# Designing a minibinder against DNA-deoxyinosine glycosylase

How can a small helical protein grip a surface that mixes acidic side chains, hydrophobic groups and exposed backbone? Polar atoms that give up water need new partners, while nonpolar ones need a close fit. That is the problem posed by this site on DNA-deoxyinosine glycosylase from Bacillota.

Target sequence: MAAKKETEYITHAFEPVFDSHSKILMLGTMPSPKSRENGFYYGHPRNRFWKVIADVCKEPIPETIEEKKALALKHGIAIWDVLAGCEIHGADDASIKNPTPNDMHRILDYAPIEQIYATGTKAAQLYRRYCEAQTGMEIIQLPSTSPANCRTSYEQLYEAYAGIRLYLRSDIHDKRRKSQPFNSIFKK

Starting binder, 66 residues: MSPLEKVEELLEENRERFRELRERRRARRGRSDDERAIRRLEEEMFAVNRAIMQLHKLIREMLAAA

Co-folded model of the target and the binder:
Amino acid sequence: MAAKKETEYITHAFEPVFDSHSKILMLGTMPSPKSRENGFYYGHPRNRFWKVIADVCKEPIPETIEEKKALALKHGIAIWDVLAGCEIHGADDASIKNPTPNDMHRILDYAPIEQIYATGTKAAQLYRRYCEAQTGMEIIQLPSTSPANCRTSYEQLYEAYAGIRLYLRSDIHDKRRKSQPFNSIFKK
Amino acid sequence: MSPLEKVEELLEENRERFRELRERRRARRGRSDDERAIRRLEEEMFAVNRAIMQLHKLIREMLAAA
């Protein structure tokens, strides 16, 4: 007699990671239960996101939330999710109902994003359905870094994510624009 | 100018056009009588973004062939 897991309404609890120099935007669907428990994007200990991003950027693998934010911002990588809220059963993205999308202009109006990426199939599908017409930007789908994605080897994952390097060198000329301090958006 | 330099120049022209369109959309947001104008801007932004994506693909191919 396995107890049925309840479908629950969840809201997105994390602030997006970005600044005025961000050049790409990485979108998942919603933070997984383990990410919410651990307090940051891709927070499951076996999630390969931070390892693959560090390797692509030629940096040490970040350990703390502050190190992860610093790695992303240093390399012009913004991070958010497609959904602001939804009904979901456990971690099952296929069970998502009544989605409320995030307003991507919160980032796009502030940062010079040149490409948006989805970390998995469901994020790409939801972005195309709810966001793409309003953003004017076509999303590129990347394989999920979740430990549940057993079919994608680390080498395949690295090859797919390495394409973000195209945007990493162009930030030198953008340094002449004054950076908006990340801390200014926390004034409450 | 080399073919690669010409493609890179066209890429930057399209990036500037995209930024212009986004700024015009931002300026119109929240105005009730601008819905059709906003939709036209979004459609043009999408077309320019697709051109940008194609130019990035072309640059990658040219660099791989070198």

All structures and outcomes here are computed, not measured. Each variant is built from and compared with the incumbent, the best design so far. Changed residues always belong to the binder, and their contact partners to the target.

## Arg15 to Lys, Met53 to Arg

Q: What comes of placing a different basic residue in each helix?

A: The calculation disfavors the variant. Arg15 forms a salt bridge with target Glu114, and Met53 lies against Glu138 and Ile140. The variant cannot be placed reliably, so neither change can be singled out.

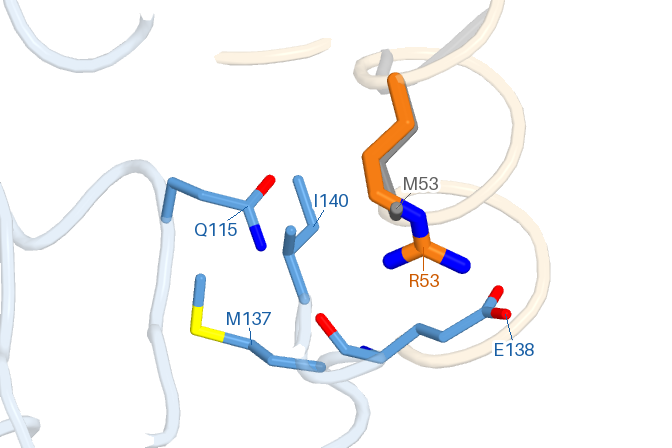
Met53 to Arg, overlaid on the earlier pose near Glu138 and Ile140, with the old side chain gray, the new orange and target residues blue. The close-ups each come from a single predicted structure, whose polar contacts are dashed; the text goes by what most predictions agree on, which may be fewer bonds.

## Glu42 to Met, Phe46 to Met

Q: How do two methionines fare in helix 2?

A: They are inferior by the score. Glu42 touches target Gln134, while Phe46 spans Glu132, Gly136 and Glu138. Flexible methionine may replace a flat ring poorly, though the new binding geometry is uncertain.

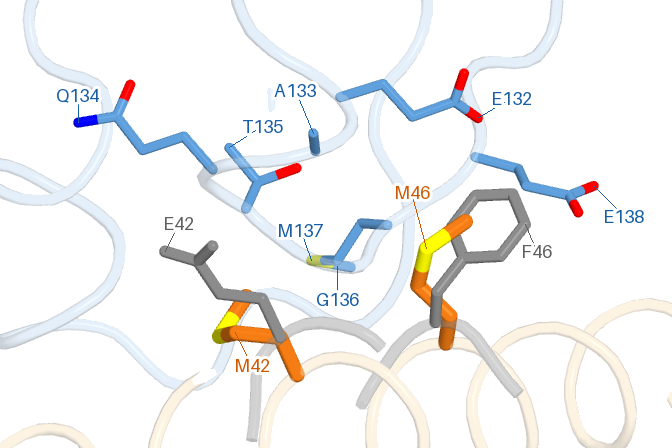
Glu42 to Met and Phe46 to Met, beside target residues Glu132 through Glu138.

## Arg29 to Val, Asn49 to Ser

Q: What if the loop and helix 2 each receive a shorter side chain?

A: This is disfavored by the calculation. Arg29 pairs with target Asp103 and Asp109; Asn49 touches Met137 and hydrogen-bonds to the Glu138 backbone. No dependable pose emerges, but valine lacks the charge and serine may lack the reach.

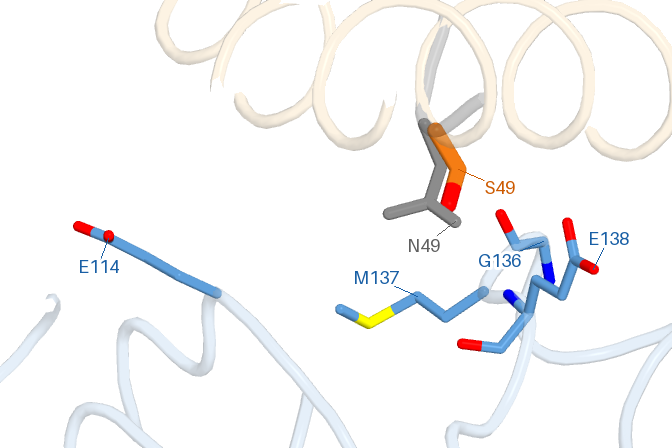
Asn49 to Ser, overlaid on the earlier pose near target Met137 and Glu138.

## Glu42 to Asn, His56 to Arg

Q: What follows when helix 2 loses an acid and gains an arginine?

A: The variant is far superior by the score and becomes the incumbent. Asn42 keeps the contact with target Gln134 and adds a hydrogen bond to the Ala133 backbone. Arg56 lies against Leu166 and Tyr167, as histidine does, but also forms a salt bridge with Glu114.

The binder moves: its Arg25 trades a hydrogen bond with target His105 for one with the Thr135 backbone, and its Phe46 gains Met137. Both changes plausibly suit an acidic surface, but their shares cannot be separated.

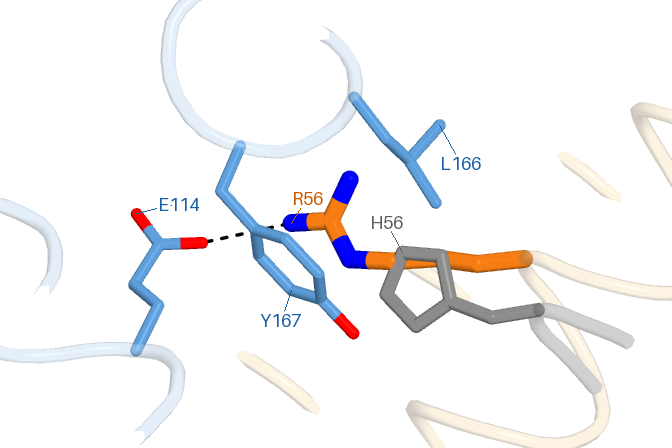
His56 to Arg, with target Glu114, Leu166 and Tyr167.

## Arg19 to Ala, Ile38 to Val

Q: Does trimming one side chain in each helix matter?

A: The variant is about level by the score, and the incumbent stays. Neither position touches the target consistently, before or after, which probably explains the indifference.

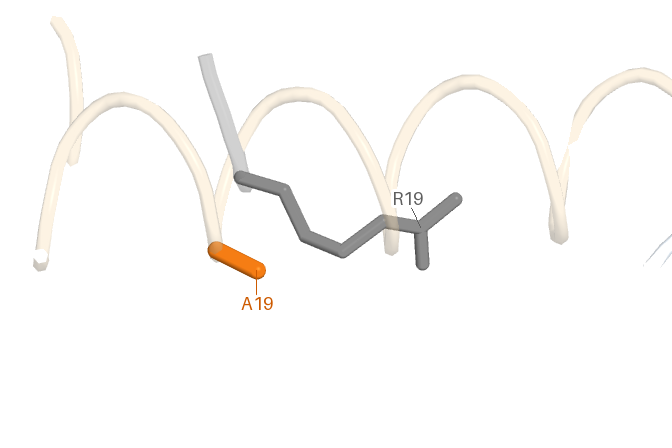
Arg19 to Ala, with no target residue close enough to draw.

## Phe46 to Ala, Asn49 to Gln

Q: How does helix 2 respond to losing a ring and lengthening an amide?

A: The calculation strongly disfavors the pair. Ala46 only grazes target Gly136, giving up the ring's broad contact and a backbone hydrogen bond. In the altered pose, Gln49 keeps Met137 but bonds to the backbone of Glu114 instead of Glu138. The missing ring is the likelier cost.

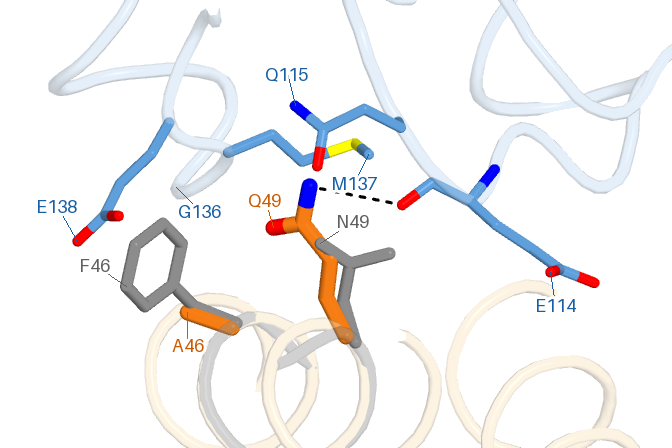
Phe46 to Ala and Asn49 to Gln near target Glu114, Gly136 and Glu138, with the old binder overlaid on the new pose.

## Phe18 to Leu, Asn49 to Arg

Q: What about leucine in helix 1 with arginine in helix 2?

A: The result is far inferior by the score. Both original residues touch target Met137. A smaller hydrophobe and a bulky cation may fit around it badly, but no trustworthy pose confirms this.

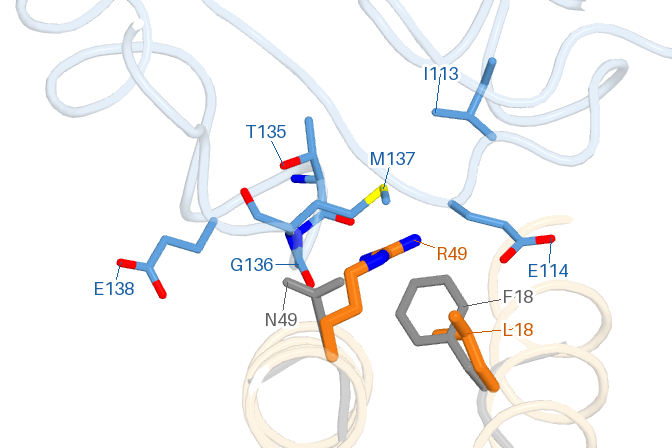
Phe18 to Leu and Asn49 to Arg, overlaid on the earlier pose near target Glu114 and Met137.

## Arg26 to Tyr, Phe46 to Gly

Q: What if helix 1 gains a ring and helix 2 loses one?

A: The variant is heavily disfavored by the calculation. Arg26 rests against target Asp109, where tyrosine offers no complementary charge. Glycine removes the ring covering Gly136 and Met137 and may loosen the helix. The new contacts are unresolved.

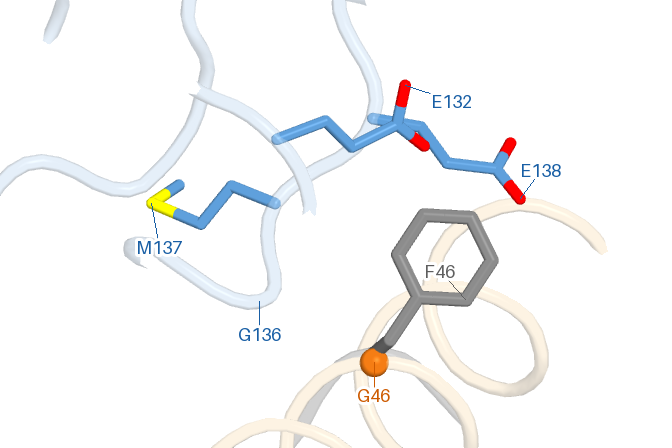
Phe46 to Gly, with target Glu132, Gly136, Met137 and Glu138.

## Arg25 to Phe, Arg50 to Gln

Q: How does neutralizing an arginine in each helix turn out?

A: By the score, it is far inferior. Phe25 still touches target His105 but cannot make arginine's hydrogen bonds to the Gln134 and Thr135 backbone. Gln50 reduces a salt bridge with Glu138 to a hydrogen bond. Either loss could matter.

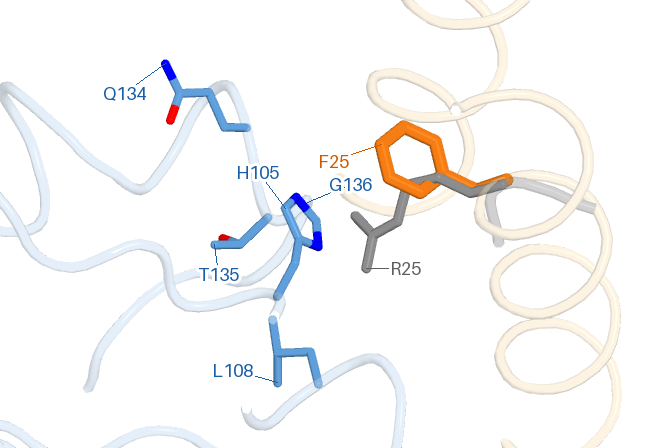
Arg25 to Phe, with target His105, Gln134 and Thr135.

## Arg22 to Gln, Arg56 to Asp

Q: What happens with an amide in helix 1 and an acid in helix 2?

A: The calculation disfavors this by a wide margin. Gln22 retains a hydrogen bond to the target's Ile113 backbone but loses Pro112. Asp56 keeps Leu166 while losing Tyr167 and the Glu114 salt bridge, and the binder repositions. An acid probably sits poorly near Glu114.

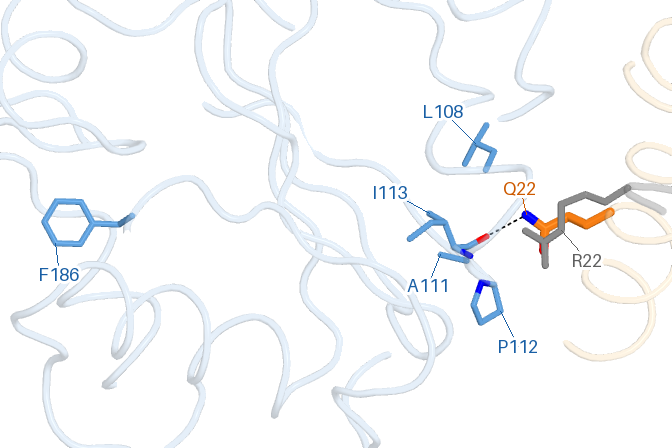
Arg22 to Gln, with target Leu108, Pro112 and Ile113.

## Glu12 to Asp, Arg29 to Glu

Q: What is the effect of shortening a helix 1 acid and reversing a loop charge?

A: The variant is greatly inferior by the score. Position 12 has no stable partner either way. Glu29 loses the salt bridges to target Asp103 and Asp109 and merely brushes His105 as the binder shifts. Repulsion from the aspartates is a reasonable inference.

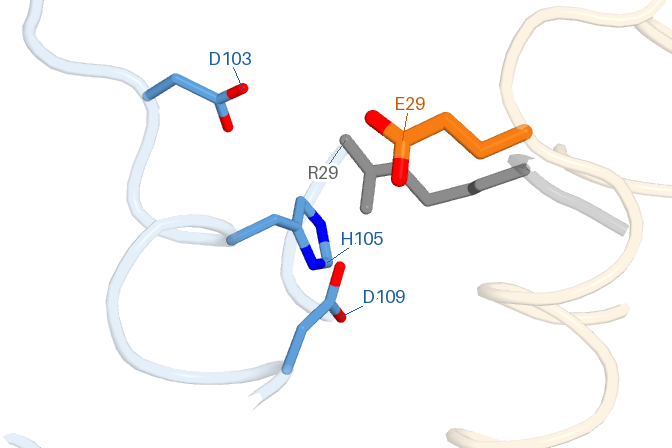
Arg29 to Glu, with target Asp103, His105 and Asp109.

## Phe18 to Tyr, Arg50 to Met

Q: How does a hydroxyl in helix 1 combine with methionine in helix 2?

A: The combination is strongly disfavored by the calculation. Tyrosine adds a polar group where Phe18 meets target Met137, and methionine cannot replace Arg50's salt bridge to Glu138. With the pose in doubt, the cause stays open.

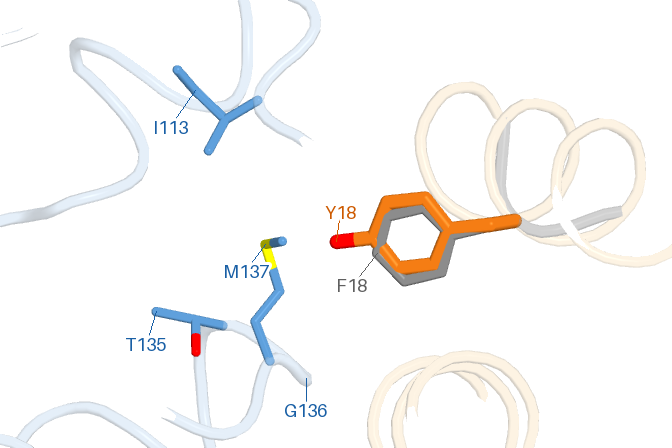
Phe18 to Tyr, overlaid on the earlier pose near target Ile113 and Met137.

## Glu12 to Lys, Phe46 to Ile

Q: What results from a charge reversal in helix 1 and a branched hydrophobe in helix 2?

A: The variant proves far inferior by the score. Position 12 again makes no lasting contact. Ile46 keeps its contact and backbone hydrogen bond with target Gly136 but loses Glu132, Met137 and Glu138. This suggests that the ring's breadth matters beyond its hydrophobicity.

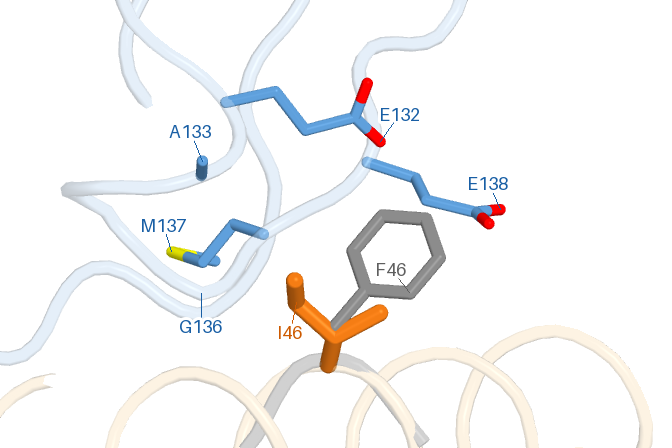
Phe46 to Ile, with target Glu132, Gly136, Met137 and Glu138.

## Arg29 to Leu, Arg56 to Phe

Q: How do hydrophobes fare in place of arginines in the loop and helix 2?

A: The calculation disfavors them. Salt bridges disappear at both positions, and Leu29 scarcely reaches target Asp109. In a shifted pose, Phe56 keeps Leu166 and Tyr167 and adds Phe182, which apparently does not compensate.

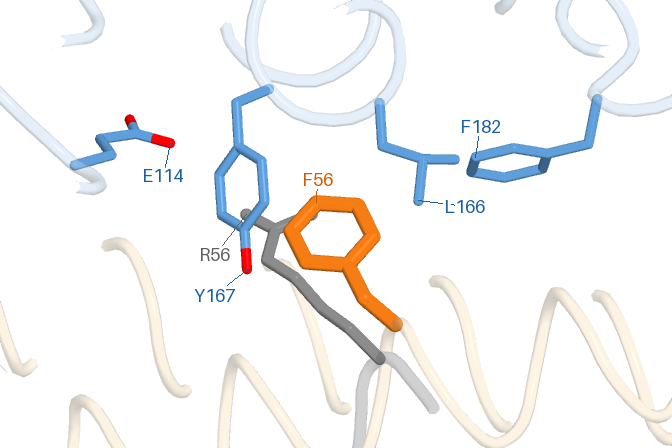
Arg56 to Phe, with target Glu114, Leu166, Tyr167 and Phe182.

## Phe46 to Asn, Asn49 to Val

Q: What if polar and nonpolar character trade places in helix 2?

A: The exchange is far inferior by the score. Asparagine lacks the ring's surface, and valine's side chain cannot hydrogen-bond to the target's Glu138 backbone. These are inferences, since the variant has no convincing placement.

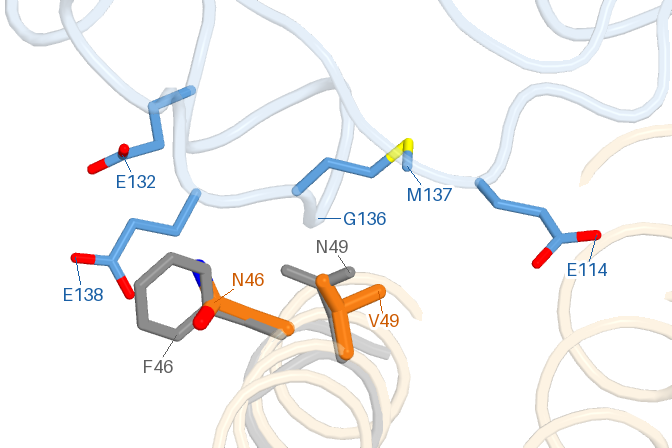
Phe46 to Asn and Asn49 to Val, overlaid on the earlier pose near target Gly136, Met137 and Glu138.

## Arg15 to Pro, Phe18 to Asn

Q: How does helix 1 respond to proline and a small amide?

A: The calculation heavily disfavors the variant, whose pose is uncertain. Proline cannot keep the salt bridge to target Glu114 and may bend the helix, while asparagine removes the ring beside Met137.

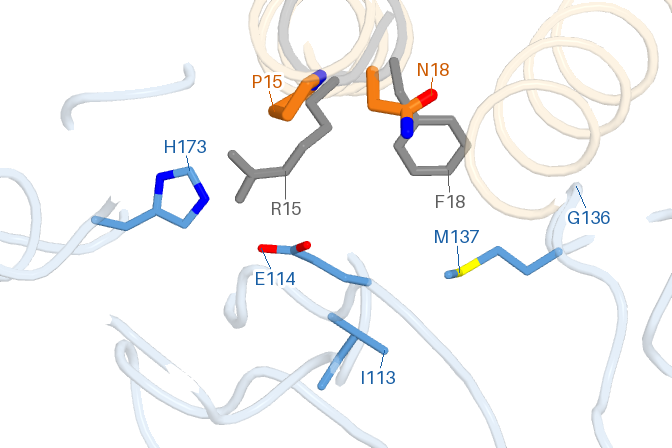
Arg15 to Pro and Phe18 to Asn, overlaid on the earlier pose near target Glu114 and Met137.

## Asn49 to Gln, Met53 to Arg

Q: What do a longer amide and an arginine do together in helix 2?

A: The variant is favored by the calculation and becomes the incumbent. Gln49 keeps target Met137 and now hydrogen-bonds to the backbones of both Glu114 and Glu138. As the binder resettles, position 53 leaves Glu138 and Ile140 for Leu166 and Tyr167, without forming a salt bridge.

Each change appears earlier in a losing pair, so context evidently matters. Glutamine's reach may pay off when Phe46 is present, but neither change is tested alone.

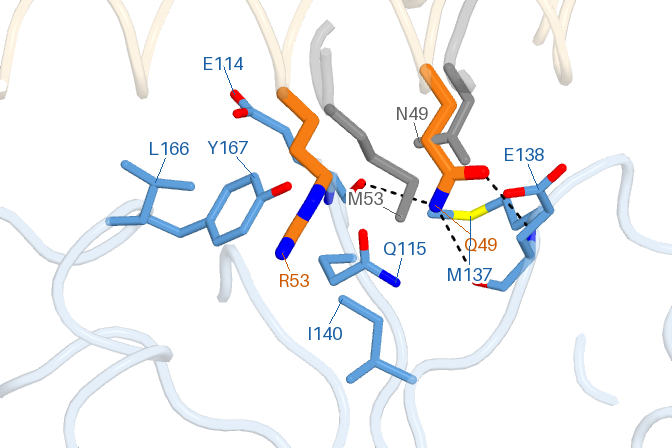
Asn49 to Gln and Met53 to Arg, with target Glu114, Glu138, Leu166 and Tyr167.

## What the target asks of a binder

The best design carries Glu42 to Asn, Asn49 to Gln, Met53 to Arg and His56 to Arg. It is far superior to the start by the score, with a confidently predicted interface.

Final sequence: MSPLEKVEELLEENRERFRELRERRRARRGRSDDERAIRRLNEEMFAVQRAIRQLRKLIREMLAAA

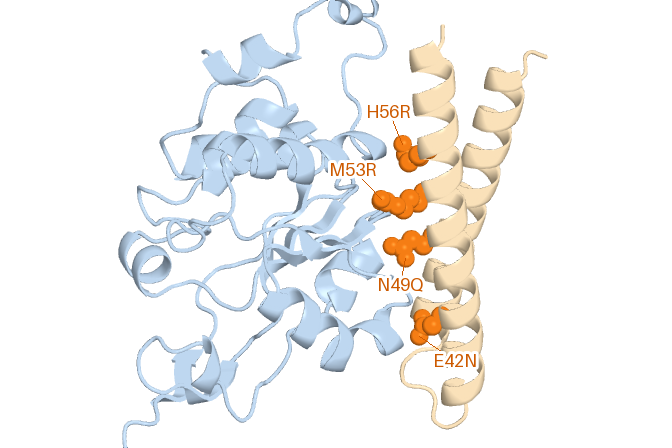
The whole final complex, with the target pale blue, the binder pale orange and the changed side chains as orange spheres.

The predictions favor an aromatic center flanked by arginines, although paired changes leave individual contributions uncertain. Binder Phe46 covers target Gly136 and its neighbors, and Phe18 adjoins Met137; every variant replacing either loses ground.

Among the binder's arginines, 15 and 56 pair with target Glu114, 29 with Asp109 and 50 with Glu138. Those at 22, 25 and 26 hydrogen-bond to exposed backbone, as do the amides Asn42 and Gln49. The long side chains of Arg53 and Arg56 lie against target Leu166 and Tyr167.

The predictions argue against shrinking the central rings, removing backbone hydrogen-bond partners, or putting acids or hydrophobes in place of salt-bridging arginines. Away from the interface, binder positions 19 and 38 appear to tolerate trimming.